# Tuning a helical minibinder against a Tubby-domain protein

Our target is a Tubby C-terminal domain-containing protein from Polaribacter, possibly just one domain of it.

Here is its sequence: MDKLVYKISHATNNLQIYNTENEFAFFSSWFLEFGKTTAEIYNTEEEIIYKITKKFKFWKWRISYEIETKRGKKLVLISGNKQNSIFKLQLNDSNFEVKIHYFDKKSIFKNGVKIAEIDESFFSSKEKNISSVLLSNKEDLELIFLIFSCLKTGETHQKPIMKSQKEWISIKEEWSS

The site spans several strands and their loops, mixing aromatic side chains with glutamates. Our binder, 75 residues long, meets it with two helices.

Here is the starting design: SRTREQLREVIAAQAAFDEIQRREKRALARALLRASGEEELARVQEEIRRVRQAHAKVRAVLQARYDELMRRLAQ

This is the structural model for those sequences.
Amino acid sequence: MDKLVYKISHATNNLQIYNTENEFAFFSSWFLEFGKTTAEIYNTEEEIIYKITKKFKFWKWRISYEIETKRGKKLVLISGNKQNSIFKLQLNDSNFEVKIHYFDKKSIFKNGVKIAEIDESFFSSKEKNISSVLLSNKEDLELIFLIFSCLKTGETHQKPIMKSQKEWISIKEEWSS
Amino acid sequence: SRTREQLREVIAAQAAFDEIQRREKRALARALLRASGEEELARVQEEIRRVRQAHAKVRAVLQARYDELMRRLAQ
């Protein structure tokens, strides 16, 4: 089955996701507030559909992102390990998991089944601000962008790949682009 | 008069500034979404840069005042 392709353009504090025909889908913006870092996600109708607050759970030593939906429902994306390379979100009896691989490639799983891959590692000099997204179902796009926007909240710079080529968990869950 | 009262005033100013910042950033986000063509997009992105710099200056001033008052209370 063919996978859908989207692109995310990065600016200092902003993300914009669009398809291969440059049709905009969602926009996010994060900013510092006193005592917290927050983000807001917009749809094509200029409505704020999510508000994100980055938190640190001191007694667990874990990063968390508190998410409030347009209707006031609350969700939490929380780190699942000390390295902050796995994040978890439960929504409507489904468990979502994000695995961050070296070279800033991210895989997103729904109940153990991969639903998306986000790749920040293919940046040339002219496209270093653009990530590629592969996903199975268009209906998951909003959730995928929400998760990615959470993880980017509070990042001040687009850092190059910092990790050397180290061995990591051996299962390759990479999709062909 | 009292350091604690001054601290409450700074905290209120911080909250008021966060609200102003939110409103201005939302207006700029909407302007960015409406921008058509490279020239308009570039103008909006430059305005975003200018506003971000102005917000950073105000934030730094309020943070410095907060830190000073907290230091006085720790004595």

Binder helix 1 runs from target F34, past F31, to F24, F27 and Y42. Helix 2 reaches target N13 and the stretch from L32 to F34. Every structure and binding effect here is inferred by computation, with nothing measured. Each variant makes one mutation in the running best, initially the starting design.

## 1. L to M at position 33

We begin on helix 1, where binder L33 sits against target F24, F27, Y42 and E46. Methionine is evaluated for its effect on binding, and the computed call is strongly favorable.

M33 meets the same residues, while binder R59 loses contact with target E33. The contacts alone don't explain the gain, though a longer, flexible side chain may fit the aromatic rings better. We carry M33 forward.

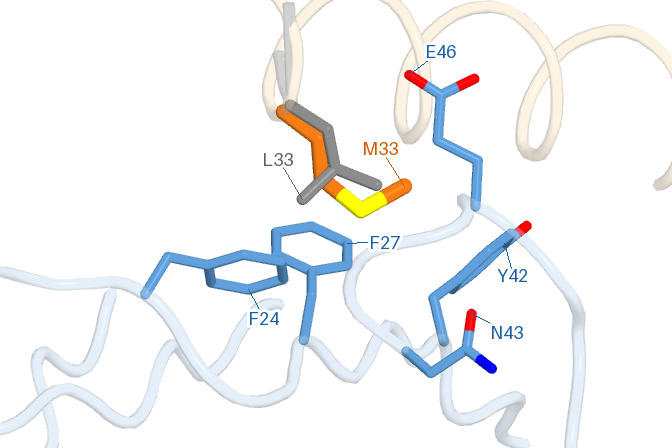
L to M at position 33, with the old side chain gray, the new one orange, and target F24, F27, Y42 and E46 blue. Throughout, dashed lines are the polar contacts of just the one model drawn; the discussion ignores those that don't recur across predictions.

## 2. I to N at position 48

On helix 2, binder I48 has no lasting contact with the target. The asparagine variant probably binds more strongly, according to the prediction.

N48 hydrogen bonds to target N13, replacing binder R52 in that role, and binder Q45 gains a hydrogen bond to target N14. An amide plausibly suits this polar loop better than a hydrocarbon does. We keep N48.

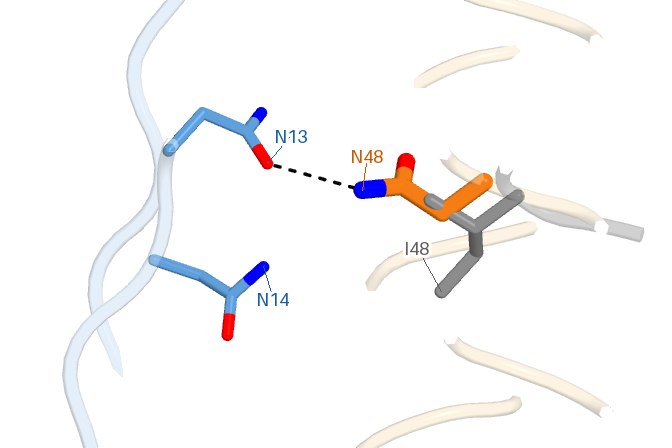
I to N at position 48, beside target N13 and N14.

## 3. R to I at position 30

Binder R30, on helix 1, lies against target E46 and hydrogen bonds to its backbone. The isoleucine variant is expected to bind far less tightly than the running best.

I30 touches target F27 and E46 but makes no hydrogen bond, and binder R26 loses its packing against target E40 and I48. A branched hydrocarbon seems a poor partner for this acidic spot. R30 stays.

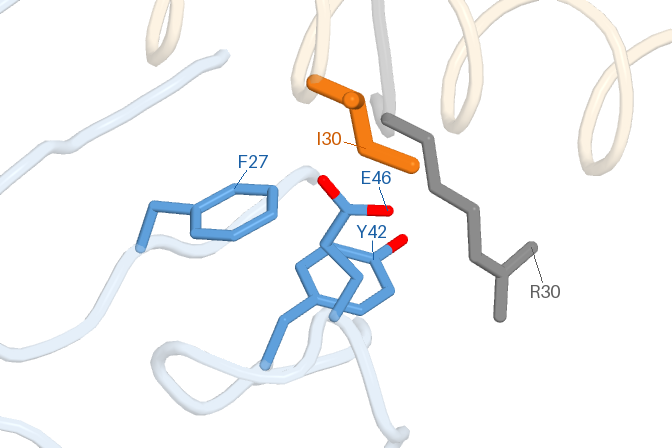
R to I at position 30, with target F27, Y42 and E46.

## 4. K to I at position 25

Binder K25 rests against target F31 from helix 1. Isoleucine here, compared with the running best, produces tighter predicted binding.

I25 meets the same ring, now joined by binder Q21. Binder R52 gains a hydrogen bond to the backbone of target W30, and binder N48 switches from target N13 to the T12 backbone. The likely benefit is a fully nonpolar neighbor for the ring. I25 joins M33 and N48 in the running best.

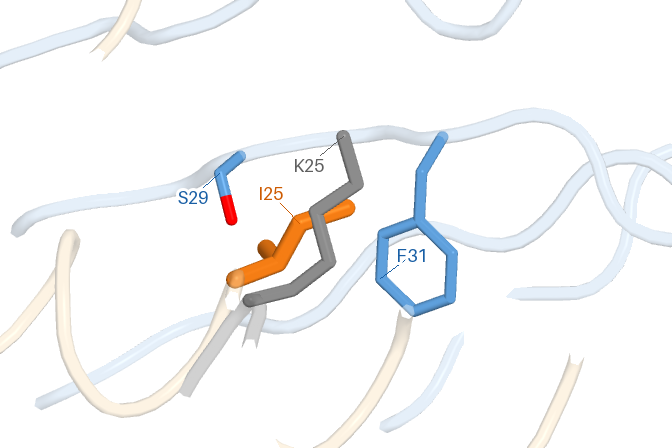
K to I at position 25, near target S29 and F31.

## 5. D to F at position 18

Binder D18, on helix 1, hydrogen bonds to the backbone of target F34 and touches target E33, despite their shared negative charge. With phenylalanine, predicted affinity sinks far below that of the running best.

This variant cannot be placed reliably on the target, so we have no new contacts to read. Losing the hydrogen bond and adding bulk may both matter. We keep D18.

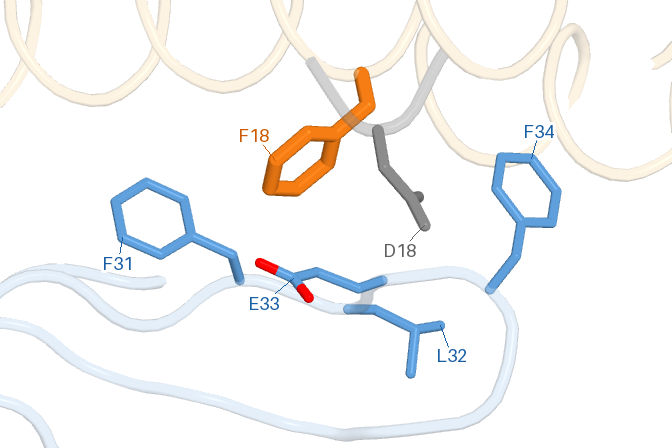
D to F at position 18, with target F31, L32, E33 and F34.

## 6. R to K at position 30

We return to binder R30, which leans on target E46. When lysine is evaluated for its effect on binding, the computed call is neutral.

K30 only grazes that glutamate. Set beside the isoleucine result, this suggests that a flexible, positive side chain matters more than close packing. The running best retains R30.

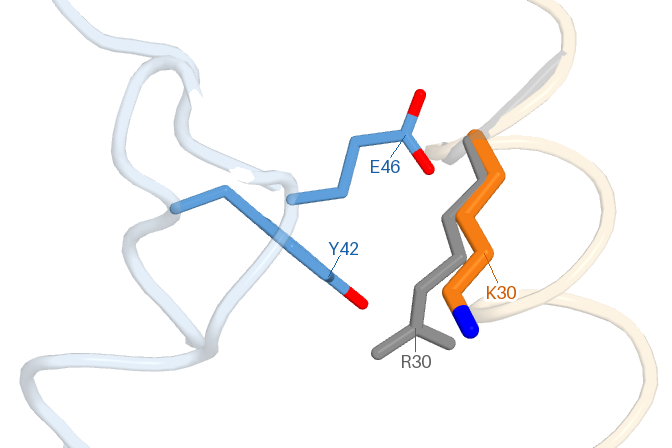
R to K at position 30, beside target Y42 and E46.

## 7. R to N at position 49

Binder R49, on helix 2, just brushes target T12. The asparagine variant is predicted to bind about as strongly as the running best.

N49 is equally peripheral, which may explain the tolerance. Binder R52 gains a hydrogen bond to target S29, while binder N48 loses its bond to target T12. R49 stays.

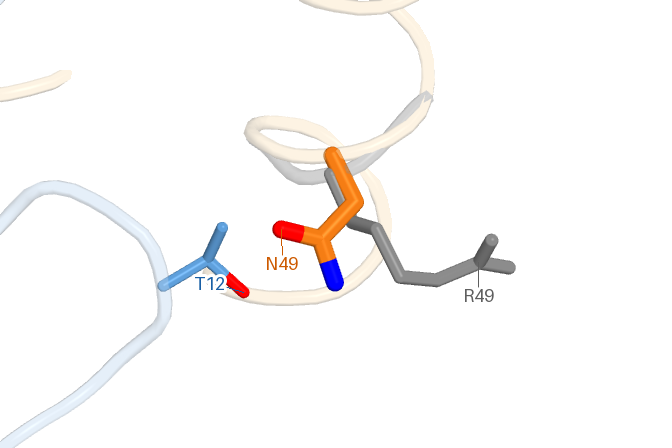
R to N at position 49, near target T12.

## 8. D to K at position 18

Recall that binder D18 bonds to the backbone of target F34 while sitting beside the negative E33. The lysine variant should, by prediction, bind far less tightly than the running best.

K18 forms salt bridges with target E33 and E40, but its backbone bond is gone and the binder shifts. Binder F17 leaves target F34, and binder Q21 loses its bond to the target L32 backbone. Apparently the new charge pairs cannot repay those losses. We keep D18.

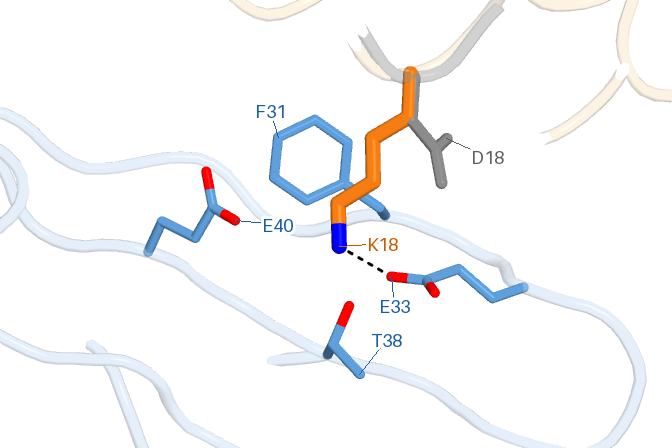
D to K at position 18, with the old binder overlaid on the new pose beside target F31, E33, T38 and E40.

## 9. R to F at position 59

From helix 2, binder R59 contacts target L32 and F34 and hydrogen bonds to the L32 backbone. Phenylalanine here produces roughly equivalent predicted binding.

F59 gives up the hydrogen bond and lies against target L32, E33 and F34. Packing by the ring may make up the difference. R59 remains.

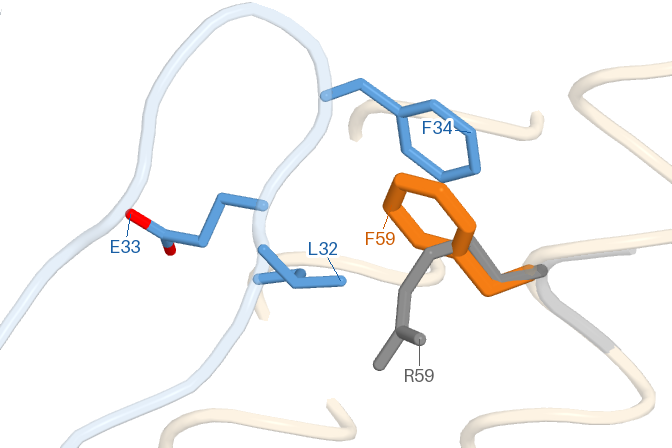
R to F at position 59, with target L32, E33 and F34.

## 10. D to E at position 18

Again we start from binder D18, touching target E33 and bonded to the F34 backbone. With glutamate, computed affinity stays about level with the running best.

E18 preserves both interactions and also rests against target F34, though binder R59 loses its bond to target L32. Both acids can accept a backbone hydrogen bond, which may be what separates them from phenylalanine and lysine. D18 stays.

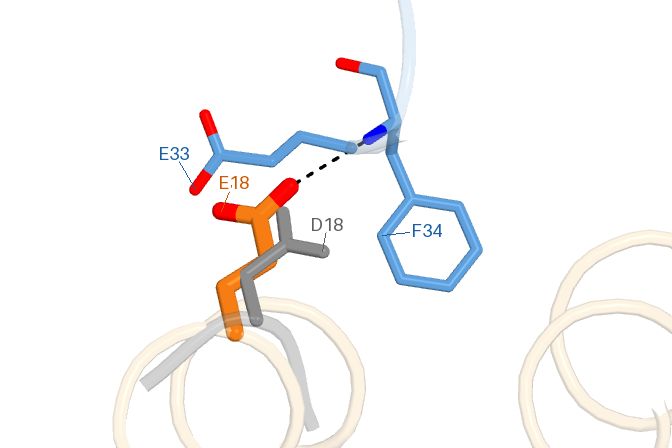
D to E at position 18, beside target E33 and F34.

## 11. R to K at position 59

Binder R59, as we saw, touches target L32 and F34 and bonds to the L32 backbone. We evaluate lysine, and the predicted effect on binding is unfavorable.

K59 makes the same contacts, so they don't explain the loss. Perhaps this spot prefers a broad, flat group, which arginine and phenylalanine both offer. We keep R59.

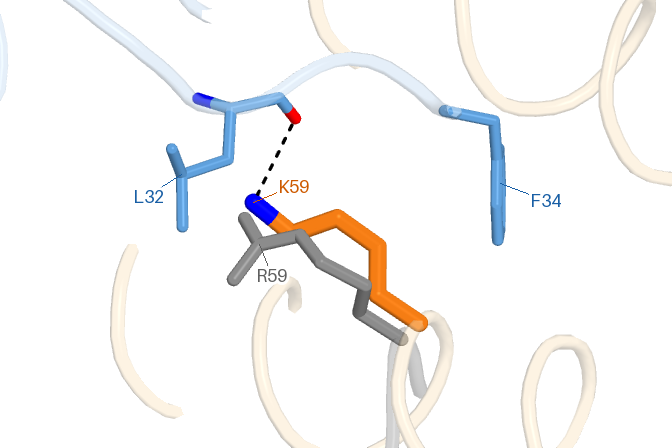
R to K at position 59, near target L32 and F34.

## 12. F to I at position 17

On helix 1, binder F17 lies against target F34. The isoleucine variant is expected to bind about as strongly as the running best.

I17 keeps that contact, suggesting that a ring is optional. Binder Q21 loses its hold on target F31 and L32, while helix 2 gains contacts with target A11, S29 and E33. F17 remains.

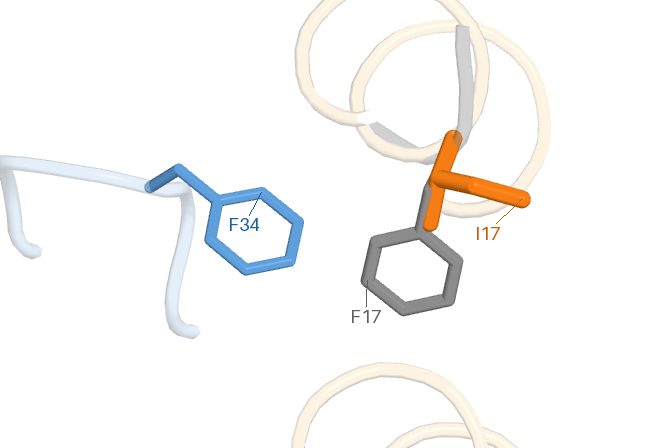
F to I at position 17, beside target F34.

## 13. A to N at position 29

Binder A29, on helix 1, nestles against target F27 and Y42. As modelled, the asparagine variant should bind about as well as the running best.

N29 keeps both neighbors and adds hydrogen bonds to target S29 and Y42. The cost of stripping water from the amide may cancel their benefit. A29 stays.

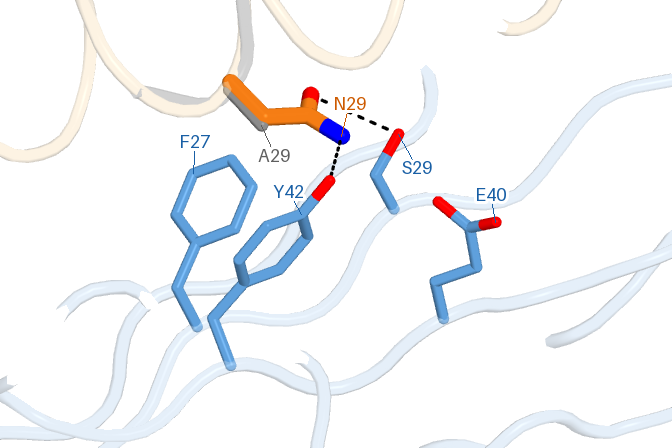
A to N at position 29, with target F27, S29, E40 and Y42.

## 14. Q to R at position 14

Early in helix 1, binder Q14 touches target F34. Arginine, compared with the running best, produces much the same computed binding.

R14 touches the same ring and finds no salt bridge, so its charge seems to add little. We keep Q14.

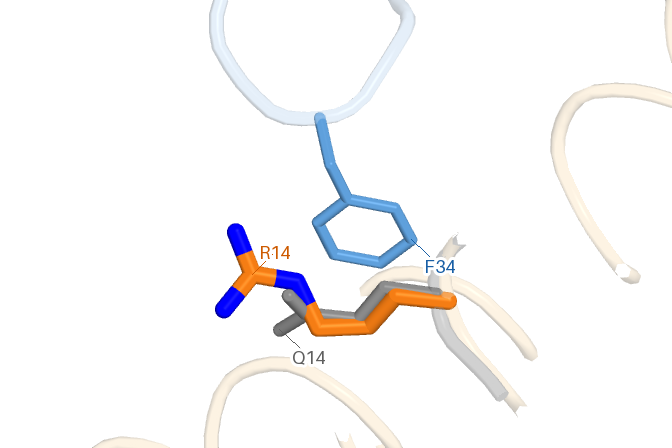
Q to R at position 14, near target F34.

## 15. Q to M at position 63

Binder Q63, on helix 2, makes only glancing contact with target F34. The methionine variant's predicted affinity stays about level with the running best.

M63 settles more fully against the ring, but perhaps too near the edge of the interface to matter. Q63 remains.

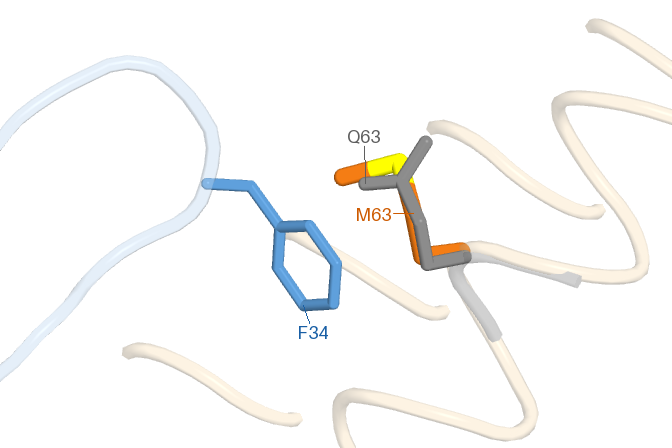
Q to M at position 63, beside target F34.

## 16. R to L at position 52

On helix 2, binder R52 contacts target N13 and hydrogen bonds to the backbone of target W30. Leucine is evaluated, and the computed call on binding is neutral.

L52 loses that bond and lies against target T12 and N13, while binder N48 moves its hydrogen bond back to target N13. The added packing may offset the lost bond. R52 stays.

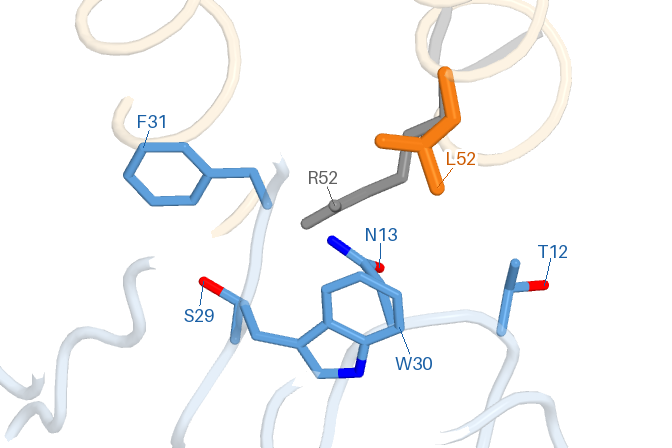
R to L at position 52, with target T12, N13 and W30.

## 17. M to Q at position 33

Binder M33 sits among target F24, F27, Y42 and E46. The glutamine variant is expected to bind far less tightly than the running best.

The binder shifts, and Q33 retains only target F24 and F27. Binder L32 leaves target F27, and binder Q45 loses its bond to target N14. Glutamine is about as long as methionine, so its polarity is the likely problem. We keep M33.

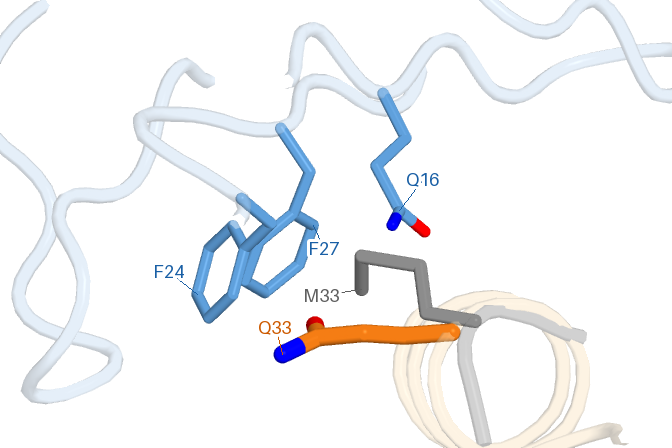
M to Q at position 33, with the old binder overlaid on the new pose beside target Q16, F24 and F27.

## What this target wants from a binder

Our overall best is variant 4, combining L to M at position 33, I to N at position 48 and K to I at position 25. It is predicted to bind far better than the starting design, with a confidently modelled interface.

Here is its sequence: SRTREQLREVIAAQAAFDEIQRREIRALARALMRASGEEELARVQEENRRVRQAHAKVRAVLQARYDELMRRLAQ

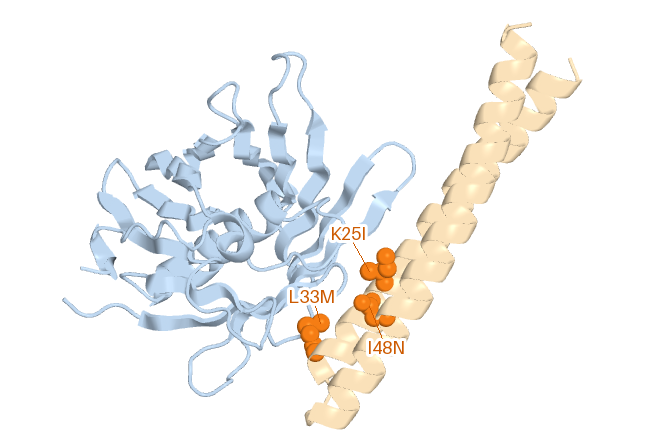
The whole final complex, with the target pale blue, the binder pale orange and the side chains that differ from the start as orange spheres.

The predictions favor nonpolar side chains over the target's central aromatic residues: methionine at binder position 33 against F24, F27 and Y42, and isoleucine at position 25 against F31. Around these, they favor an acid at binder position 18 for the target F34 backbone, arginine or lysine at 30 beside target E46, and asparagine at 48 for the target's T12 and N13 loop. Binder R22, R26 and R34 form salt bridges with target E33, E40 and E46, respectively, though no variant tests them directly.

Binder positions 14, 17, 29, 49, 52 and 63 tolerate the mutations tried, and 59 accepts arginine or phenylalanine. The predictions argue against glutamine at 33, isoleucine at 30, phenylalanine or lysine at 18 and, less severely, lysine at 59. They also caution us against chasing extra contacts: new hydrogen bonds at 29 bring no clear gain, and new salt bridges at 18 come with a shifted binder and much weaker predicted binding.